# Mutations at the interface of a nanobody and a Pyrobaculum nucleotidyltransferase domain protein

The target was a nucleotidyltransferase domain-containing protein from Pyrobaculum, with the sequence: MAIADALRSINWGRWDVEYVVLFGSAARGGAYEDVDLAVYFAGEPDLAAVAEIADAASKATGNPHVDVVVLNWDVPCALMEEIYTKGVLIYAKSRERYIDDLAKRLAICWDFEISYRKLHLLETALRAVKSRWQS

The binder was a 119-residue nanobody that began as: QVQLQESGGGLVQAGGSLRLSCAASGTDFDNYAYGWYRQAPGKQREWVAGIFNGRKPSYADFVKGRFTISRDNAKNTVFLQMNSLKPEDTAVYYCNRSPYYRLSFDDPWGKGTQVTVSS

Residues are numbered sequentially along each chain, not by an antibody scheme. The target site comprised a strand (V66 to V70), a largely nonpolar helical face (L47, A48, V50, A51, A54) and loops bearing D34, W73 and D74. All structures and mutational effects were predicted by computation, not measured.

Initially, the binder's CDR3 ran along the target strand, Y101 and L103 forming backbone hydrogen bonds with V70 and V68, respectively. Framework W47 covered the target helix. Each candidate was made from the working design, the best sequence up to that point.

## R102Q + L103I + F105L

R102Q + L103I + F105L was predicted to have essentially no effect on binding. Binder Q102 and I103 preserved their predecessors' contacts. Whereas F105 had only grazed the target, L105 packed against its A54 and V66 and paired with the V66 backbone. Losses elsewhere, including binder R55's salt bridge to target E44, may have offset this. The starting sequence was retained.

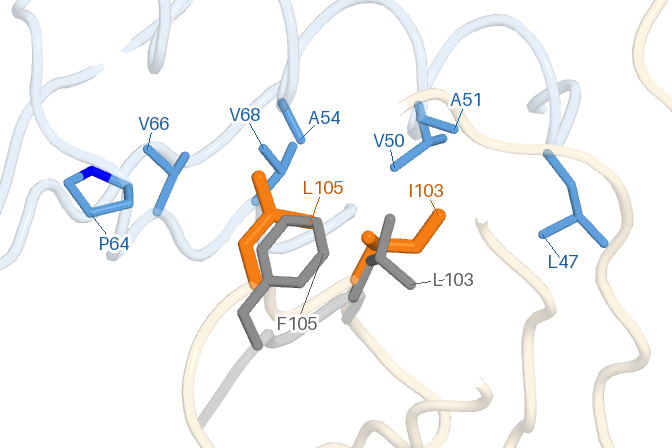
L103I and F105L near target V50, A54 and V66, with old side chains gray, new ones orange and target residues blue. In every panel, a dashed line is a polar contact in that particular model; some don't hold up in repeat predictions, and the text doesn't count them.

## I51L + Y101L + L103N

With I51L + Y101L + L103N, the binder was expected to bind far less tightly, and the candidate was discarded. No reliable pose emerged. Both strand-pairing residues had changed, and polar asparagine plausibly suited target V50 and A51 poorly, although its effect was not isolated.

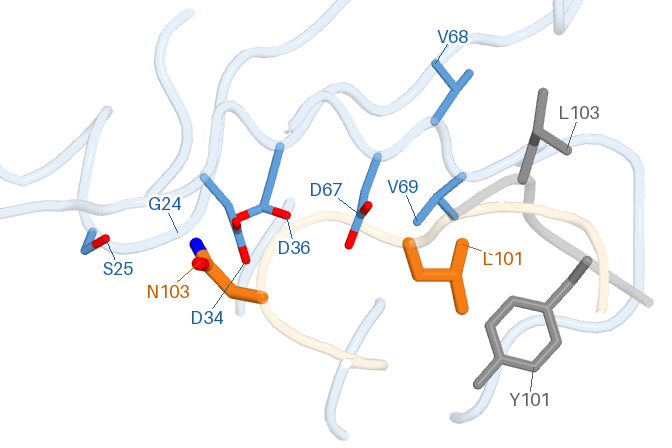
Y101L and L103N, superimposed on the earlier pose, with target D67, V68 and V69.

## R102Q + F105L + D106T

Predicted affinity improved after R102Q + F105L + D106T, and this became the working design. Binder Q102 stayed against target V69, and L105 again paired with V66. Binder D106 had lain near the like-charged target D34 and D67; neutral T106 instead hydrogen-bonded to D67 and touched D34 and H65. Relief of repulsion was a likely contributor, though the first candidate, the nearest comparison, also differed at position 103.

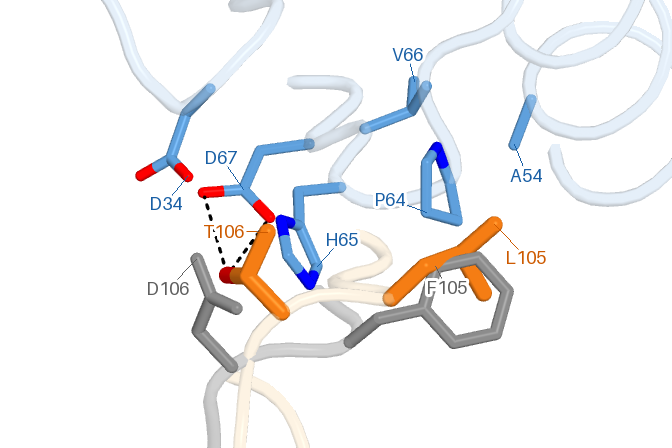
F105L and D106T with target D34, A54, V66 and D67.

## F52T

F52T was computed to be favorable and was carried forward. In CDR2, F52 had contacted target L47 and W73, whereas threonine touched only L47; binder R55 also left W73. An improvement despite lost contacts suggested that the bulky ring had fitted this surface awkwardly.

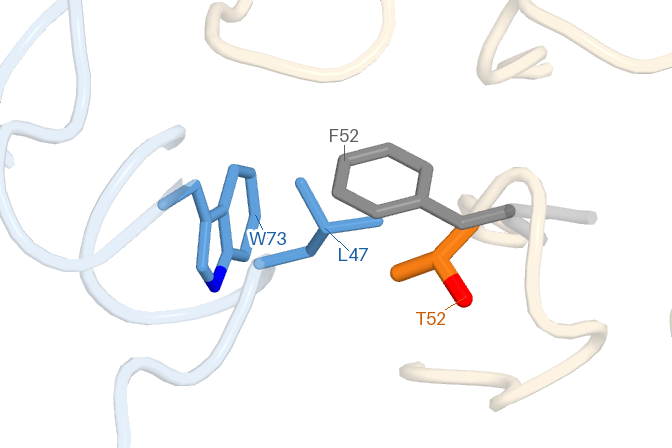
F52T beside target L47 and W73.

## T52V + Q102N

With T52V + Q102N, much weaker binding was expected, so neither was kept. Valine removed a hydroxyl and asparagine shortened the amide side chain, yet they still met target L47 and V69, respectively, while binder R55 returned to W73. These contacts did not explain so large a decline.

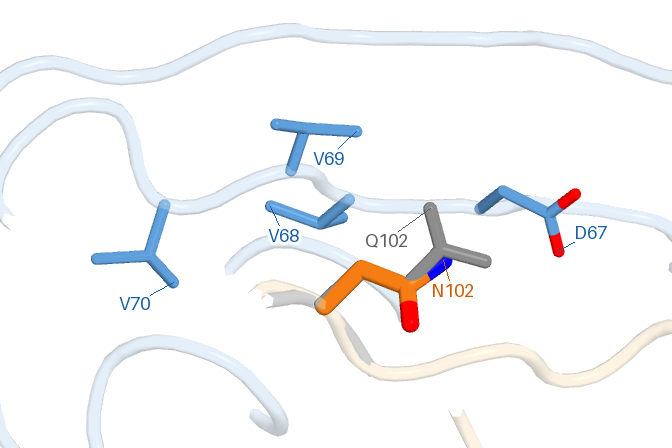
Q102N along target D67 to V70.

## Y59L + Y100F

Modelled affinity fell after Y59L + Y100F, and the pair was dropped. Binder position 59 remained marginal to the interface. F100 still lay against target D74 but lacked tyrosine's hydrogen bond to its backbone, and binder T52 lost target L47. Neither mutation could be singled out.

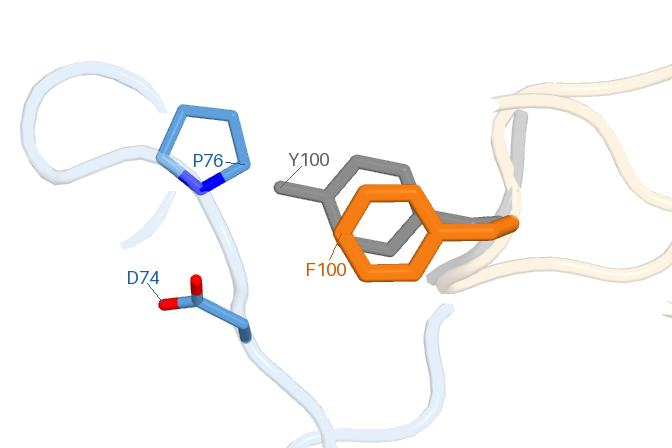
Y100F near target D74 and P76.

## Y100G + S104F

Y100G + S104F was predicted to be strongly unfavorable and was rejected. The binder could not be placed with confidence. Phenylalanine could not reproduce the hydrogen bond from binder S104 to target D67, and glycine may have loosened CDR3.

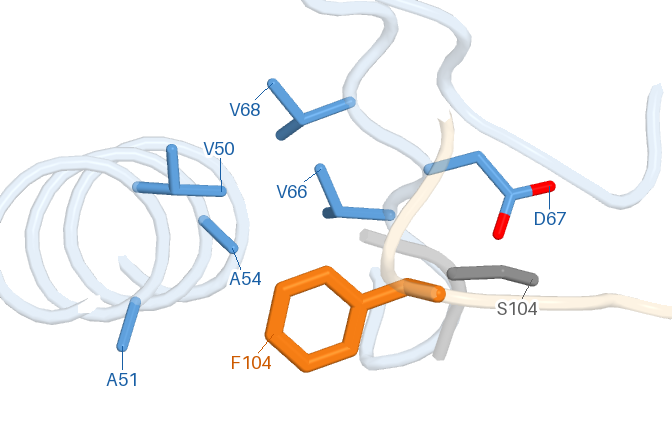
S104F with target V66, D67 and V68.

## Y101V + Q102W + L103M + S104R

With Y101V + Q102W + L103M + S104R, the binder was expected to bind much less tightly, and the working design stood. Consecutive residues lining target D67 to V70 had been replaced together, and no dependable pose remained. Altered side-chain shapes may have prevented the backbones from pairing.

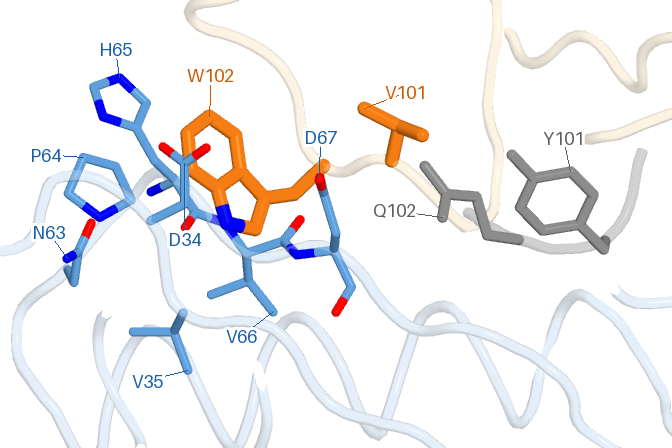
Y101V and Q102W, overlaid on the earlier pose, with target D34, H65, V66 and D67.

## P99A + Y100A + L103I + L105R

Predicted affinity dropped sharply after P99A + Y100A + L103I + L105R, and the set was abandoned. The binding geometry was uncertain. One plausible cause was the introduction of charged arginine where binder L105 had covered the nonpolar target A54 and V66.

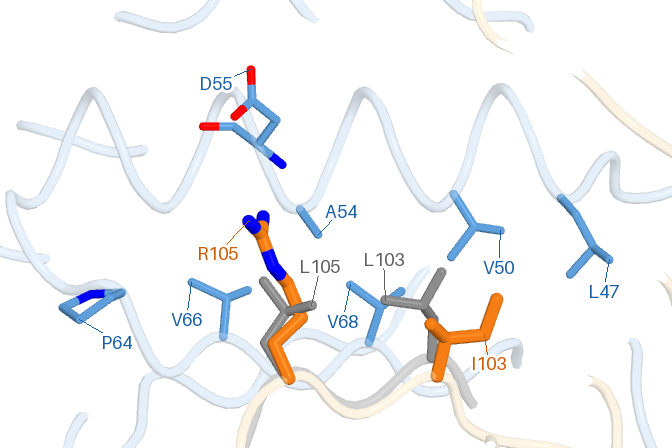
L105R and L103I with target V50, A54, D55 and V66.

## S58F + Q102W

S58F + Q102W was modelled as highly unfavorable and was not adopted. Binder S58 had hydrogen-bonded to target D46 and touched L47, while Q102 had rested on target V69. Either aromatic replacement might have crowded the interface, but no trustworthy pose was available to show this.

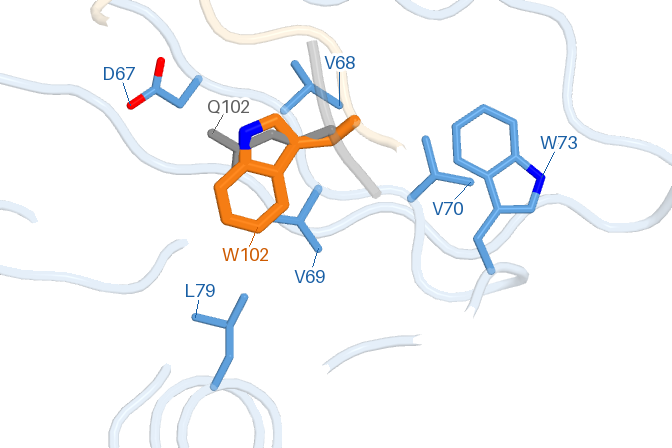
Q102W with target V69, W73 and L79.

## A33I + L103I

With A33I + L103I, tighter binding was expected, and both entered the working design. In CDR1, A33 had made no persistent contact, whereas the larger isoleucine reached target L47 and W73. Binder I103 retained its backbone pairing and helix contacts and added target L47. Fuller hydrophobic coverage probably helped, with each mutation's share unresolved.

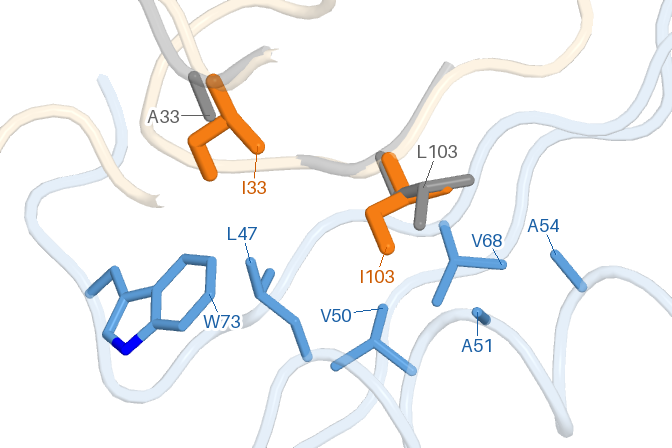
A33I and L103I with target L47, V50, A51 and W73.

## T52Q + L105V

Computed affinity was reduced after T52Q + L105V, so the pair was set aside. Binder Q52 shifted from target L47 to W73. The shorter V105 exchanged its hold on target A54 and V66, including the backbone pairing, for contacts with H65 and D67. A restored salt bridge from binder R55 to target E44 apparently did not compensate.

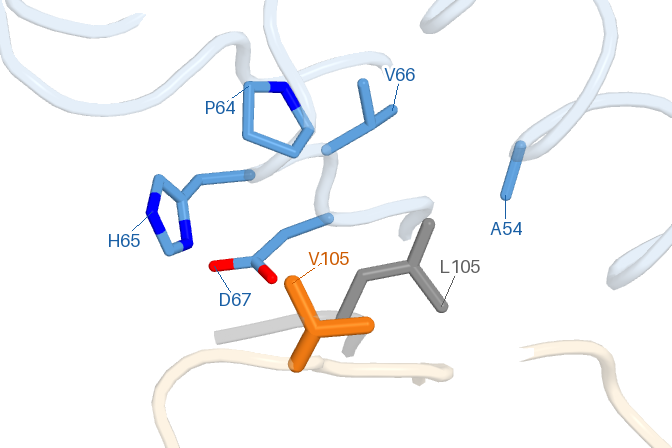
L105V with target A54, H65, V66 and D67.

## T52I + Y100H + L105Y

T52I + Y100H + L105Y was predicted to be markedly unfavorable and was discarded. Binder I52 lost target L47, and H100 kept only the hydrogen bond to target D74. Binder Y105 maintained backbone pairing with target V66 but no longer packed against it, suggesting, as F105 had, that a ring fitted less snugly than leucine.

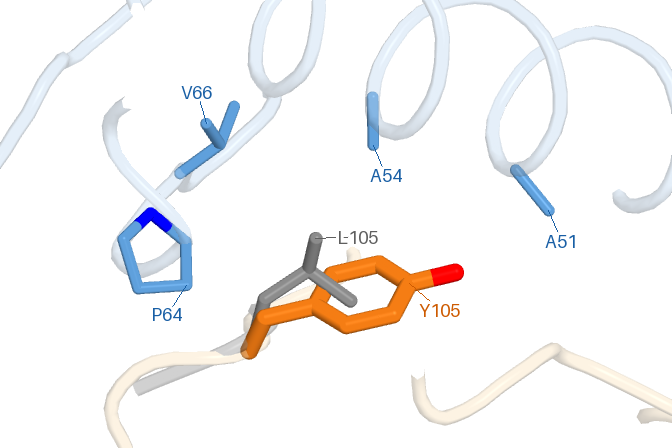
L105Y near target A51, A54, P64 and V66.

## P99A

With P99A, the binder was expected to bind about as tightly. Neither residue engaged the target consistently, and proline's rigidity appeared dispensable here. The working design kept P99.

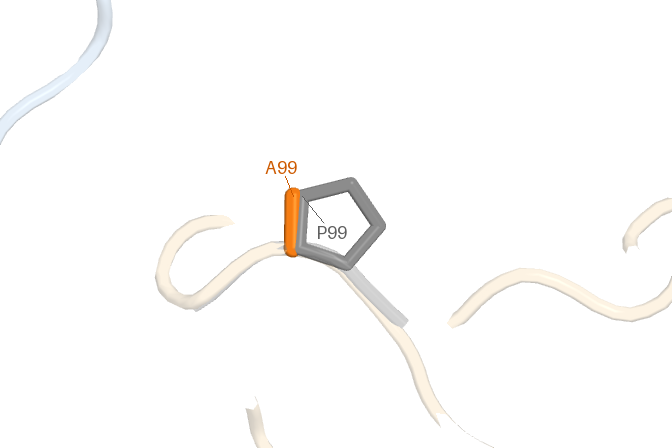
P99A, with no target residue near enough to draw.

## Y100N + Q102F + T106Y

Predicted affinity was greatly reduced after Y100N + Q102F + T106Y, and none was retained. Binder N100 only brushed the target, while F102 lay against its D67 and V69. Binder Y106 met target P64 and H65 but lacked threonine's hydrogen bond to D67. Binder L105 also lost its backbone pairing and I103 some helix contacts, suggesting a partly dislodged CDR3.

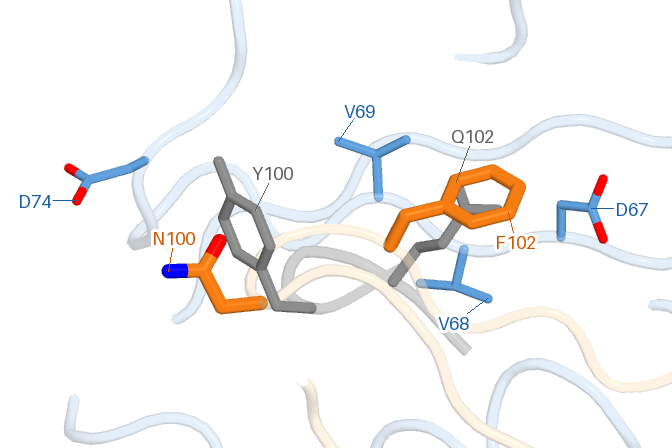
Q102F and Y100N with target D67, V69 and D74.

## P99A + Y100A

P99A + Y100A had no appreciable predicted effect, leaving the working design unchanged. Binder A100 gave up tyrosine's packing and hydrogen bond at target D74. Since P99A alone had been neutral, those contacts appeared to contribute little.

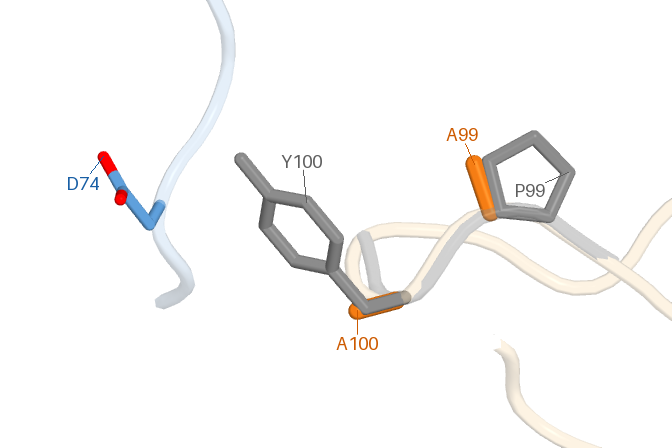
Y100A and P99A with target D74.

## D30E + N53P + Y100A + D107G

With D30E + N53P + Y100A + D107G, the binder was expected to bind more tightly, and all four were kept. Binder positions 30, 53 and 107 made no lasting target contact before or after, A100 merely skimmed target W73, and I103 lost target L47 and A51. The contacts therefore did not explain the gain; altered loop conformation or less negative charge near an acidic site were possibilities.

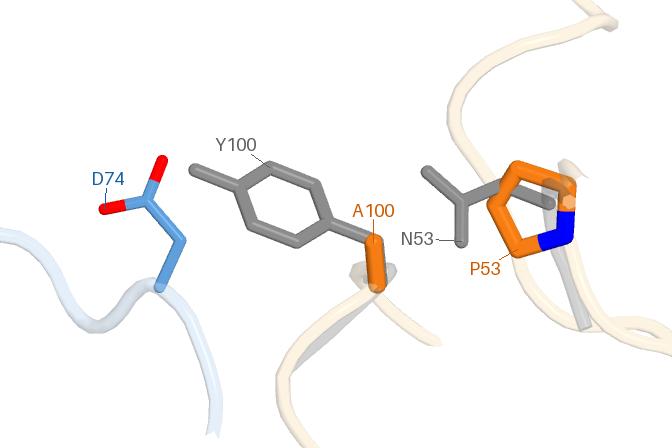
Y100A and N53P with target D74.

## The resulting design and the preferences of the site

The best design combined D30E + A33I + F52T + N53P + Y100A + R102Q + L103I + F105L + D106T + D107G. It had a confidently modelled interface and was predicted to bind far better than the starting nanobody.

Its sequence was: QVQLQESGGGLVQAGGSLRLSCAASGTDFENYIYGWYRQAPGKQREWVAGITPGRKPSYADFVKGRFTISRDNAKNTVFLQMNSLKPEDTAVYYCNRSPAYQISLTGPWGKGTQVTVSS

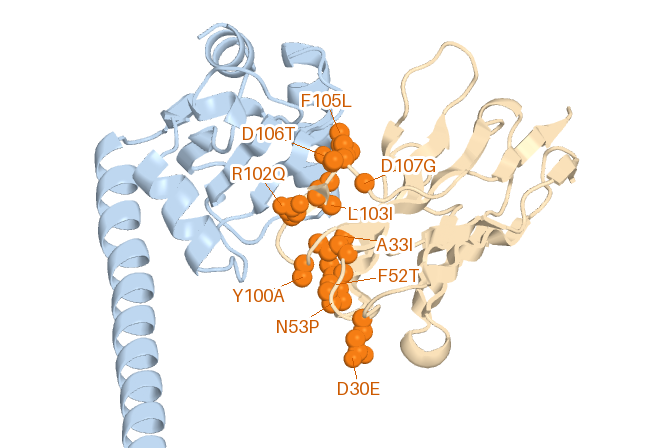
The whole final complex, with the target pale blue, the binder pale orange and mutated side chains as orange spheres.

The predictions favored a CDR3 whose backbone paired with the target strand, binder Y101, I103 and L105 meeting V70, V68 and V66. The preferred side chains were tyrosine at 101, against target V75, P76 and L79, an aliphatic residue at 103, and leucine at 105. Alternating with these, the neutral polar Q102, S104 and T106 met target D67, the latter two through hydrogen bonds. Around target L47, the predictions favored hydrophobic I33 and W47 on the binder, with small, hydroxyl-bearing T52 and S58. Binder positions 99 and 100 tolerated alanine.

The predictions argued against an acidic residue at binder position 106, asparagine at 103, replacement of L105, and aromatic bulk at 52, 58, 102, 104 or 106. Apart from the case of position 52, these cautions rested on combined mutations and remained inferences about any single residue.